# Fitting a Helical Minibinder to an Acyl Carrier Protein

A surface that mixes exposed hydrocarbon with acidic groups poses a double problem: a binder has to shield the nonpolar side chains from water without burying the neighboring carboxylates unpaired. The target here, an acyl carrier protein from Rhodobacterales, presented such a surface to a 76-residue minibinder.

Target sequence: MPNDLIHHALTSEIAARRPDIDAAALRDPAATLNDLGIDSLMVVDLIMEFAERYGADLETVLDGVEPPQSLADFTALLSTFQQKAA

Starting binder sequence: SSEEEDDERKKKRKRRARRLAEFFGGLILDEIRENDPELLDAYDKLANADPDEIPEALDEFLSLLREFLRKKRKKQ

Predicted complex (target, then binder):
């Protein structure tokens, strides 16, 4: 599934920035970013990183989007970055 | 009419720009309000931009946001 690859990429970037976060906790797509201790600035940093990585236009991909609250939400958002860039 | 199509296009672009400002504002305003007045000013300009101003206001906001994030990563 495309979301599995994006989820892995996202959690790899989280782990690189926050090696203190338990790897088992990052495997649960229902985990909320708040419970993982991922703050709003890290969310924005990851969004900007993945937009650049996938060549996504932020005005397009973020239109009508609410900030993600779980790893599943975040993965779904990032999937749209890759799909619209293709 | 062409004039009505231009008006609708401008309204849609302005609504999109406001939604983008709200998205980023919900995530970063608490951090930037007292720590980066230039980025805060760029945020306000984007949120209030006339349609003709939006491309420049968005470019400026995103450029300053990237720089702010770069500085934060170096401190972490």
């Amino acid at each position: 599934m495309p979301n599995d690859l994006i989820h892995h990429a996202l959690t790899s970037e989280i782990a690189a920035r926050r090696p203190d976060i338990d790897a088992a906790a990052l495997r649960d797509p229902a985990a909320t970013l708040n419970d993982l201790g991922i703050d709003s600035l890290m969310v924005v940093d990851l969004i900007m990183e993945f937009a650049e990585r996938y060549g996504a236009d932020l005005e397009t991909v973020l239109d009508g989007v609410e900030p993600p609250q779980s790893l599943a939400d975040f993965t779904a958002l990032l999937s749209t970055f890759q799909q619209k860039a293709a | 009419s062409s004039e009505e199509e231009d008006d609708e296009r401008k309204k849609k672009r302005k609504r999109r720009a406001r939604r983008l400002a709200e998205f980023f504002g919900g995530l970063i305003l608490d951090e930037i309000r007292e720590n980066d007045p230039e980025l805060l000013d760029a945020y306000d300009k984007l949120a209030n931009a006339d349609p003709d101003e939006i491309p420049e206001a968005l470019d400026e906001f995103l450029s300053l946001l990237r720089e702010f994030l770069r500085k934060k990563r170096k401190k972490q």

The binder's first and third helices lay against a nonpolar patch formed by the target's L41, V44, I47, M48, L58 and L62, bordered by the acids D45, E59 and D63 and by a loop running to P67. Structures and outcomes alike were computed predictions, with nothing measured in the laboratory.

Each trial made substitutions in the binder and was compared with the working design, meaning the best so far, which at first was the starting sequence.

## Trial 1

The substitutions were R to L at position 16 and L to Y at position 58. The arginine had rested against target E59 and formed a salt bridge with D63, while the leucine had touched E59 from helix 3.

The pair was predicted to weaken binding greatly. Binder Y58 still met target E59, and the backbone of binder L27 gained a hydrogen bond to target S40, but the new L16 only leaned on D63. The lost charge pair may have gone uncompensated in this setting.

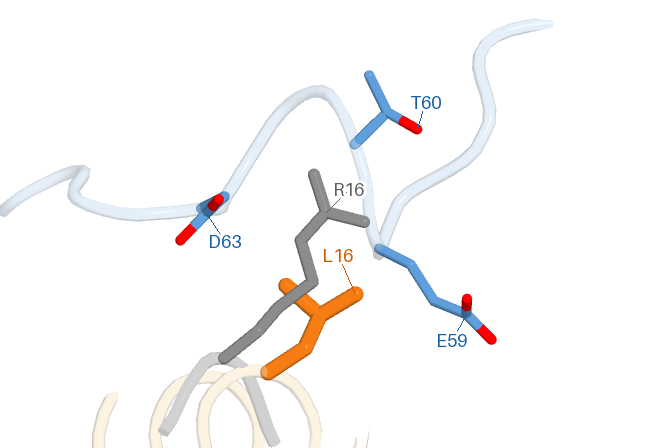
R to L at position 16 beside target E59, T60 and D63, with the old side chain gray, the new one orange and target residues blue. Throughout, dashed lines are the polar contacts of just the one model drawn; the text goes by what most predictions agree on, which may be fewer bonds.

## Trial 2

This trial changed R to Y at position 16, R to K at 19, L to Y at 27 and L to N at 65. Both arginines had paired with target D63. Binder L27 had covered target S40, V44 and P67, and binder L65 had covered V44 and M48.

The variant ranked far worse and had no reliable binding geometry. Placing polar groups at two sites facing target V44 was a plausible cause, though not an isolated one.

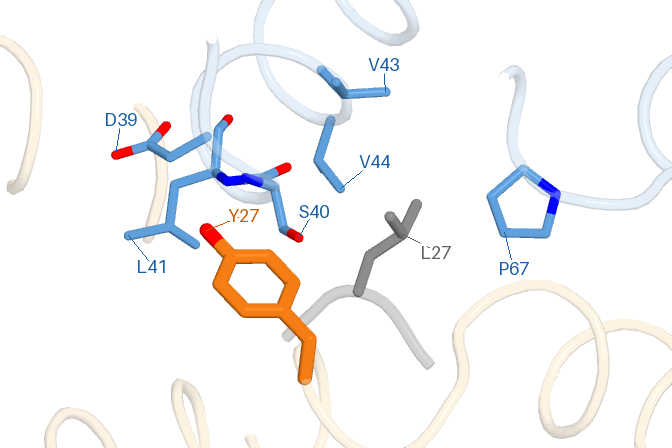
L to Y at position 27, laid onto the working design's pose, near target S40, V43, V44 and P67.

## Trial 3

R to L at position 16 was combined with L to V at position 20. The arginine had been bridged to target D63, and the leucine had lain against target E59 and L62.

The predicted effect was negative. Binder L16 touched D63 without pairing with its charge, and the shorter V20 kept E59 but no longer reached target L62. Apparently nothing in this variant replaced the surrendered contacts.

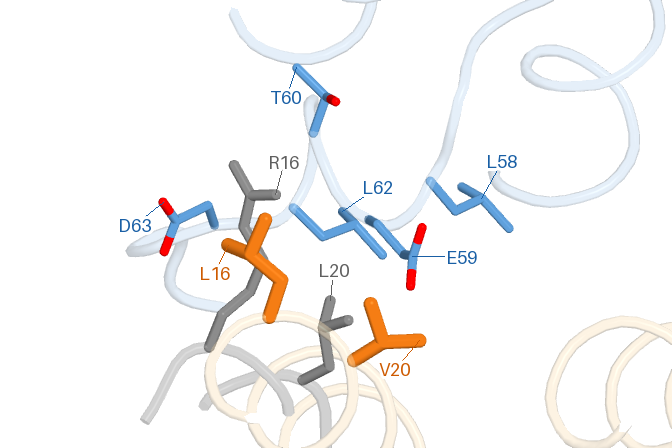
R to L at position 16 and L to V at 20, with target L58, E59, L62 and D63.

## Trial 4

The two arginines that formed salt bridges with target D63 were replaced, R to L at position 16 and R to N at position 19.

These substitutions were expected to reduce affinity. Binder L16 lay against target E59 and D63, and N19 made a hydrogen bond to D63. A neutral amide probably made up only in part for leaving that carboxylate without a positive partner.

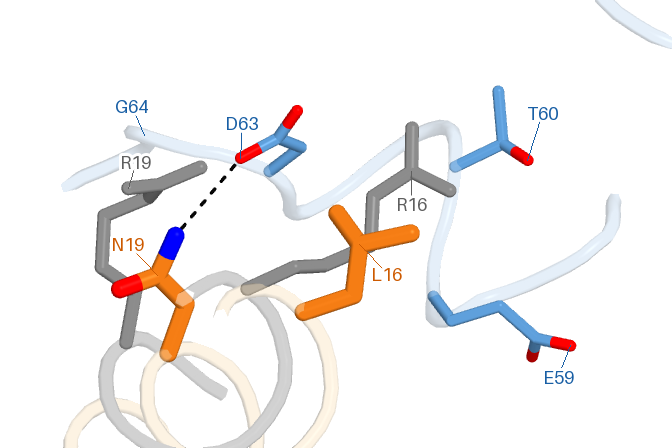
R to L at position 16 and R to N at 19, near target E59, D63 and G64.

## Trial 5

The substitutions were R to N at position 19, F to L at 23, I to V at 28 and L to M at 69. Binder R19 had paired with target D63, and F23 had nestled among target I47, L62, V65, E66 and P67. Binder I28 had touched target L41 and V44, and L69 had touched V44 and D45.

Predicted binding weakened sharply, and the binder could not be placed with confidence. Shrinking both F23 and I28 may have left the nonpolar patch poorly filled.

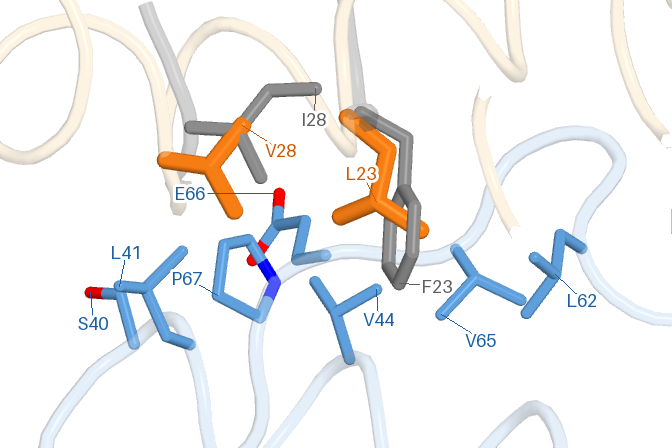
F to L at position 23 and I to V at 28, with target L41, V44, L62 and P67.

## Trial 6

Here the changes were R to Y at position 16, L to V at 27, L to R at 58 and L to F at 69. Binder R16 and L58 had both touched target E59, with R16 also bridging to D63. Binder L27 and L69 had shared target V44.

The result ranked far worse, with no dependable model of the complex. The packing around V44 may have suffered from one neighbor shrinking as another grew, but no contacts were available to test that idea.

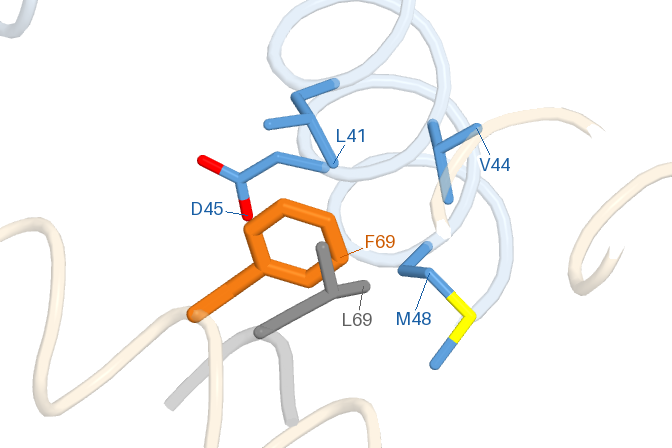
L to F at position 69, beside target L41, V44, D45 and M48.

## Trial 7

R to K at position 16 accompanied L to P at position 27. The arginine had paired with target D63, and the leucine had spanned target S40, V44 and P67.

A large loss of affinity was expected. Binder K16 formed its salt bridge with target E59 instead, and R66 gained a hydrogen bond to the backbone of target M48. However, P27 touched only S40, while binder I28 lost target V44 and E31 lost L41. Proline lacks the amide hydrogen that a helix uses, so it probably distorted this stretch.

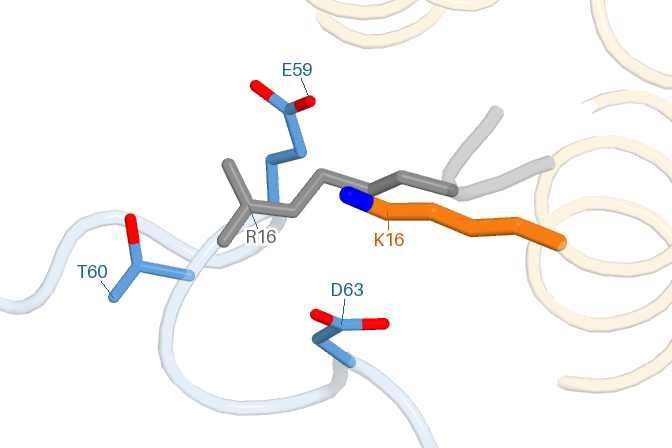
R to K at position 16, near target E59, T60 and D63.

## Trial 8

This variant carried L to F at position 27, L to M at 62, R to H at 66 and F to L at 68. Binder L27 had touched target S40, V44 and P67. On helix 3, binder L62 had met target M48 and L58, R66 had met M48, and F68 had met L41.

The predicted effect was strongly negative, and the binder's placement was uncertain. The substitutions largely preserved nonpolar character, which suggested that shape mattered too.

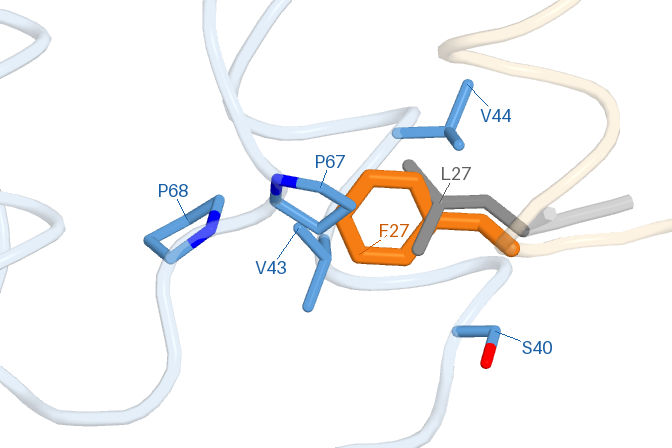
L to F at position 27, with target S40, V43, V44 and P67.

## Trial 9

The substitutions were F to K at position 23 and E to W at position 31. The phenylalanine had sat between target I47, L62 and the loop from V65 to P67, and the glutamate had rested on target L41.

The variant ranked much worse and yielded no trustworthy complex. Burying a lysine's charge in a mostly nonpolar hollow was a likely cost, although the bulky tryptophan could also have interfered.

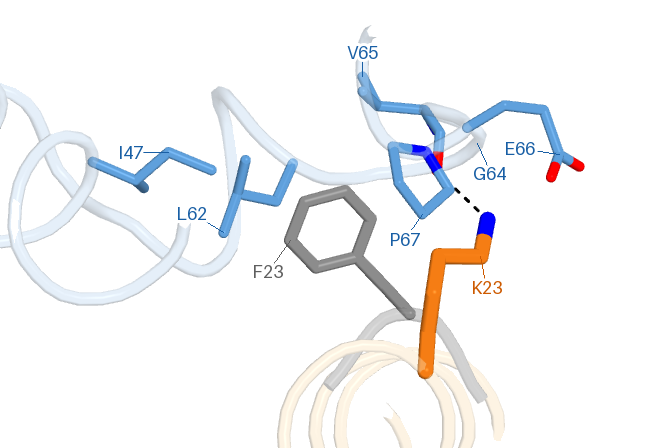
F to K at position 23, among target I47, L62, V65 and P67.

## Trial 10

This trial introduced F to I at position 23, L to M at 27, L to M at 69 and K to L at 72. Binder F23 and L27 had shared target P67, L69 had touched target V44 and D45, and K72 had touched L41.

Binding was predicted to weaken severely, with no well-defined pose. One possibility was that the short, branched isoleucine could not fill the space of the ring.

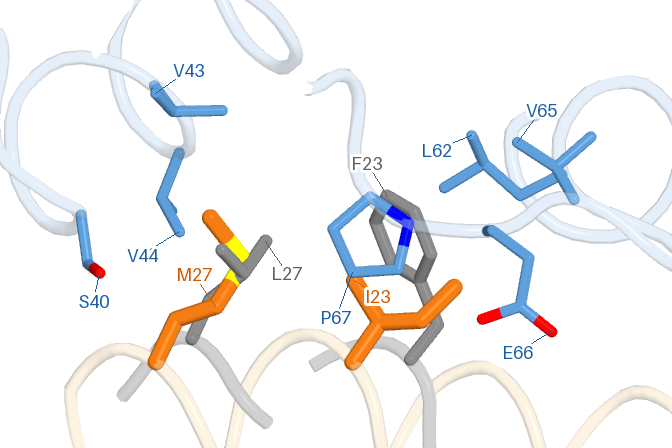
L to M at position 27 and F to I at 23, near target V44, L62, V65 and P67.

## Trial 11

R to M at position 19 was paired with L to K at position 20. The arginine had formed a salt bridge with target D63, and the leucine had lain on target E59 and L62.

Expected affinity fell steeply. Binder M19 only grazed target G64, while K20 took up a salt bridge with D63, kept E59 and lost target L62. The backbone of binder L27 also gained a hydrogen bond to target S40. Position 20 seemed better suited to a nonpolar side chain, even with a charge partner in reach.

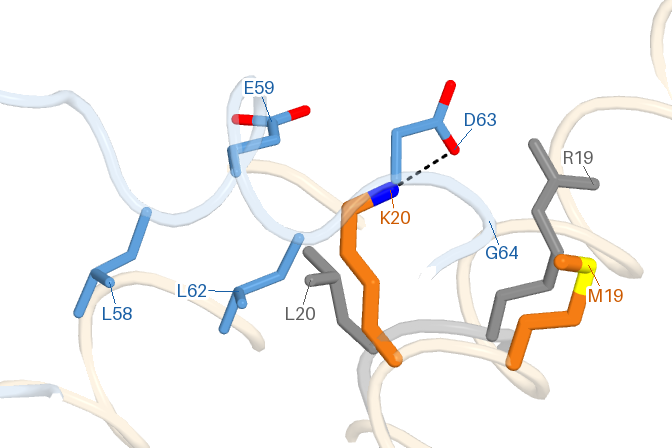
L to K at position 20 and R to M at 19, with target E59, L62, D63 and G64.

## Trial 12

The changes were R to G at position 16 and F to M at position 23. Binder R16 had touched target E59 and D63, and F23 had lodged between target I47, L62 and the loop.

The predicted effect was large and negative, and no convincing pose emerged. Glycine tends to loosen a helix, and flexible methionine lacks a ring's broad face, so either could have contributed.

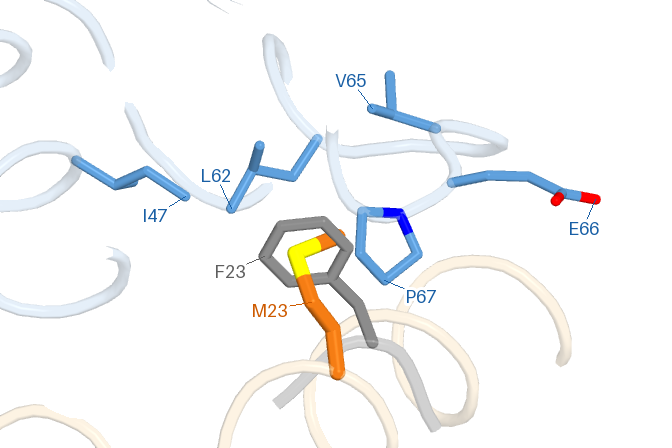
F to M at position 23, beside target I47, L62, V65 and P67.

## Trial 13

F to M at position 23 came with L to V at 58, L to M at 62 and L to F at 69. Binder F23 had reached from target I47 to P67. The three leucines had touched, respectively, target E59, target M48 and L58, and target V44 and D45.

This combination ranked far worse. Binder F69 spread onto target L41 and M48, and F24 reached I47. Yet M23 held only target L62 and P67, binder V58 and M62 scarcely met their partners, and L65 lost V44. Gains around the new ring appeared to be outweighed by looser packing elsewhere.

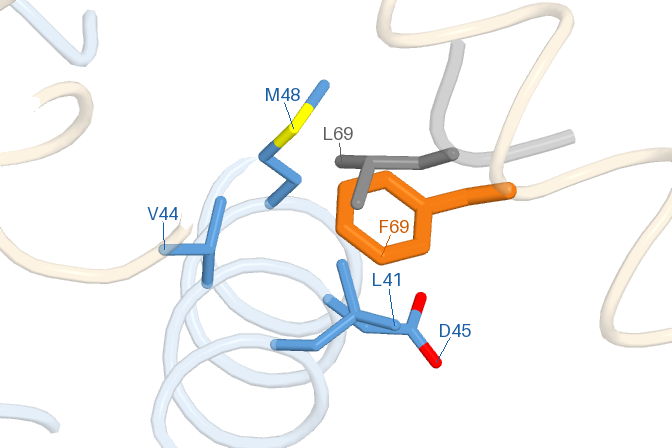
L to F at position 69, with target L41, V44, D45 and M48.

## Trial 14

The substitutions were A to M at position 47, in helix 2, and P to D at position 55, in helix 3. Neither original residue had made a steady contact with the target.

The pair was predicted to strengthen binding, and this variant became the working design. Neither new side chain held a contact either, although binder I28 now reached target S40. The contacts did little to explain the gain. An indirect effect on how the binder's helices sat together was possible, but neither substitution was tested alone.

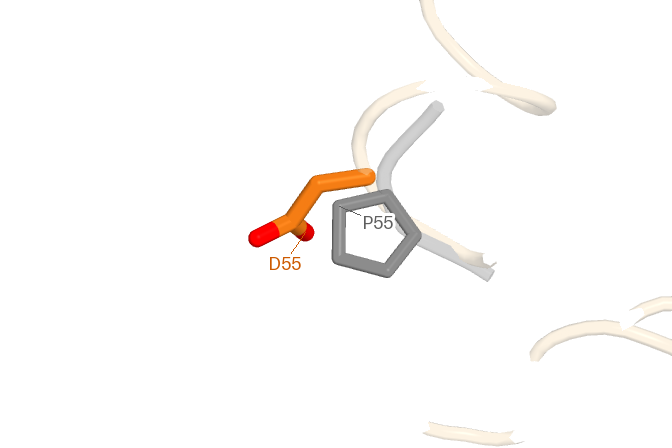
P to D at position 55, with no target residue close enough to be drawn.

## Trial 15

With M47 and D55 in place, the changes were R to Q at position 13, R to N at 19, F to I at 23 and K to A at 74. In this working design, binder R13 had paired with target E59 and R19 with D63. Binder F23 had touched target I47, L62, V65 and P67, while K74 had no lasting contact.

The variant was expected to reduce affinity. Binder N19 hydrogen-bonded to the backbone of target L62, and F24 gained I47. However, Q13 left the interface, I23 kept only target L62, and I28 lost S40. The smaller footprint at position 23 and the missing salt bridges were both plausible causes.

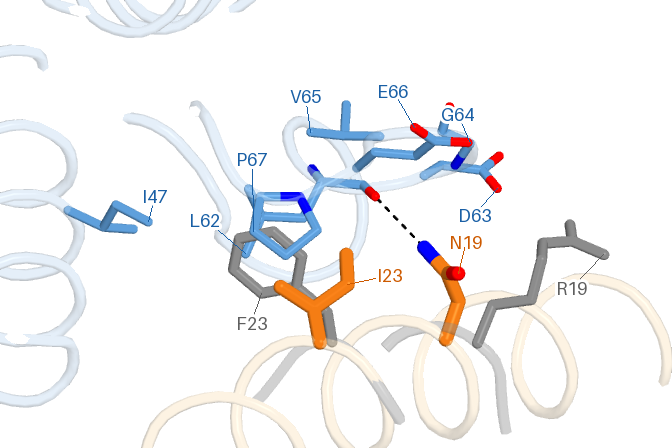
F to I at position 23 and R to N at 19, near target L62, D63, V65 and P67.

## Trial 16

This trial made I to V at position 28, R to T at 66, F to W at 68 and L to I at 69. Binder I28 had touched target S40, L41 and V44, R66 had lain on M48, F68 had brushed L41, and L69 had covered V44, D45 and M48.

The outcome ranked far worse. Binder V28 and I69 kept the same partners and W68 settled on target L41, but T66 nearly lost M48. Binder R70 and R73 gained salt bridges to target E52 and E49, whereas R13 lost E59 and binder L62 lost target L58. The binder may have shifted, trading close packing for peripheral charge pairs.

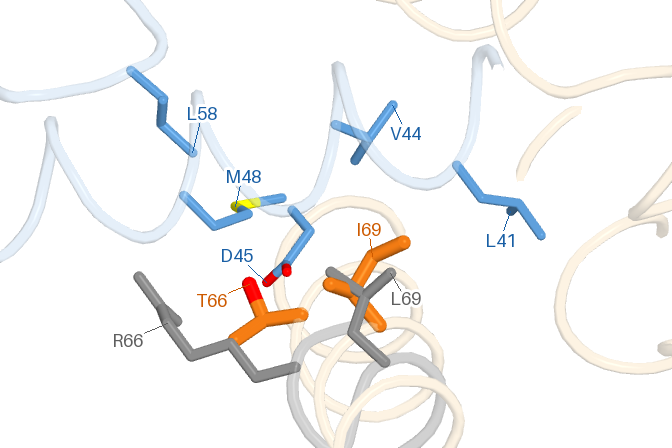
L to I at position 69 and R to T at 66, with target V44, D45 and M48.

## Trial 17

The substitutions were R to L at position 16, R to N at 19, L to V at 20 and L to Y at 58. In the working design, binder R16 and L58 had touched target E59, R19 had paired with D63, and L20 had lain on target L58, E59 and L62.

Together they were expected to enhance affinity, and all four were carried forward. Binder L16 rested on target D63, N19 hydrogen-bonded to the backbone of target L62, and V20 touched target L58 and E59. The hydroxyl-bearing Y58 made a hydrogen bond to E59. Binder R15 took over the salt bridge to D63, and F24 extended onto target I47 and L58, though R13 no longer packed against E59.

Each substitution had appeared in a losing pair in trial 1, 3 or 4. Here the smaller valine may have let F24 settle closer while both acids kept polar partners. Whether that depended on the full combination, on M47 and D55, or on both remained unresolved.

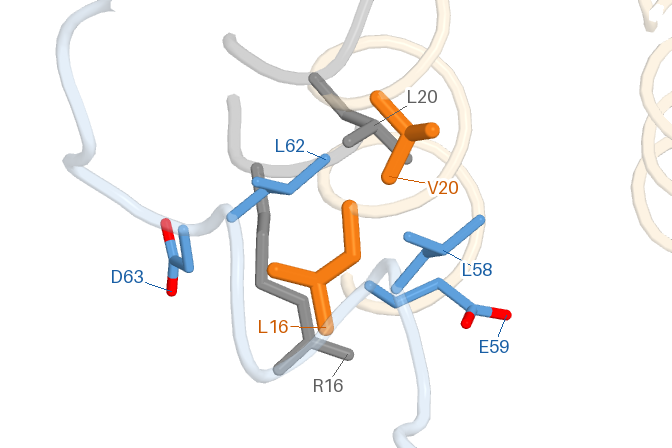
L to V at position 20 and R to L at 16, near target L58, E59, L62 and D63.

## Trial 18

G to S at position 26 was combined with L to M at position 27. The glycine had made no steady contact, and the leucine had covered target S40, V44 and P67.

Predicted binding was essentially unchanged, so the working design was retained. Binder S26 skimmed target P67, while M27 kept the leucine's partners and added V43. A flexible nonpolar chain of similar size seemed able to do the same job.

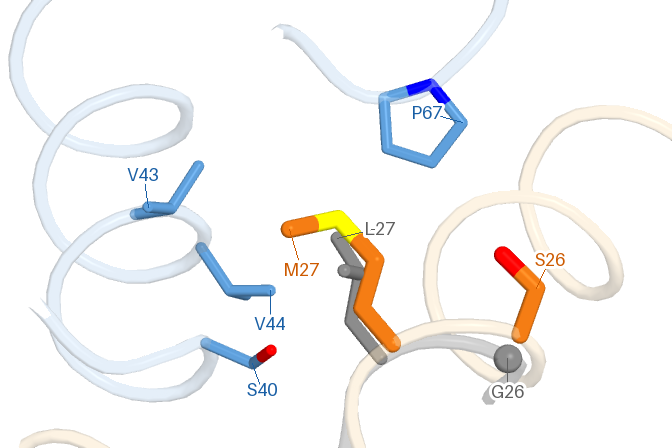
L to M at position 27 and G to S at 26, with target S40, V43, V44 and P67.

## The resulting design

The best design came from trial 17. It carried L16, N19, V20, M47, D55 and Y58, had a confidently predicted interface, and ranked far better than the start.

Final binder sequence: SSEEEDDERKKKRKRLARNVAEFFGGLILDEIRENDPELLDAYDKLMNADPDEIDEAYDEFLSLLREFLRKKRKKQ

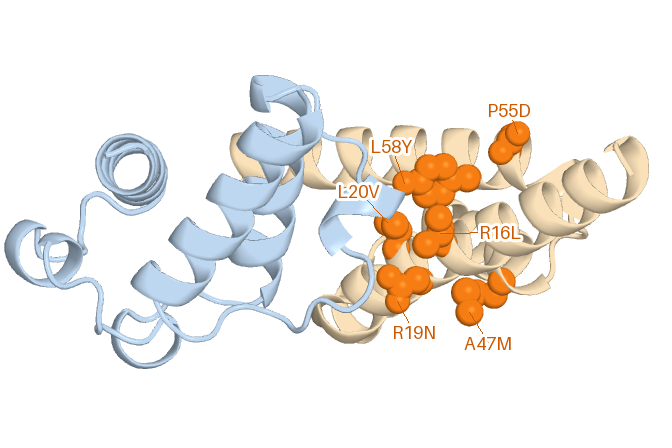
The whole final complex, with the target pale blue, the binder pale orange and the side chains that differ from the start shown as orange spheres.

## What this target wants from a binder

The predictions favored a closely fitted nonpolar center. Binder F23 filled the hollow between target I47, L62 and the loop, and every variant lacking that ring ranked worse, although each carried other substitutions. Binder F24, never varied, covered target V44, I47, M48, L58 and L62. Aliphatic side chains at binder positions 27, 28, 65 and 69 surrounded target V44, with leucine or methionine suiting position 27. Binder L62, R66 and F68 extended the cover to target L58, M48 and L41, respectively.

At the acidic rim, the favored arrangement mixed charge pairs with neutral hydrogen bonds: binder R15 with target D63, R73 with D45, Y58 with E59, and N19 with the backbone of target L62. Nonpolar L16 and V20 fitted alongside them, but only as part of that set and with M47 and D55 behind the interface.

The predictions argued against proline within helix 1, lysine at position 20 or 23, polar groups facing target V44, and reshaping several central side chains at once. Extra salt bridges did not rescue variants whose packing had loosened, and a substitution's predicted value depended on the substitutions around it.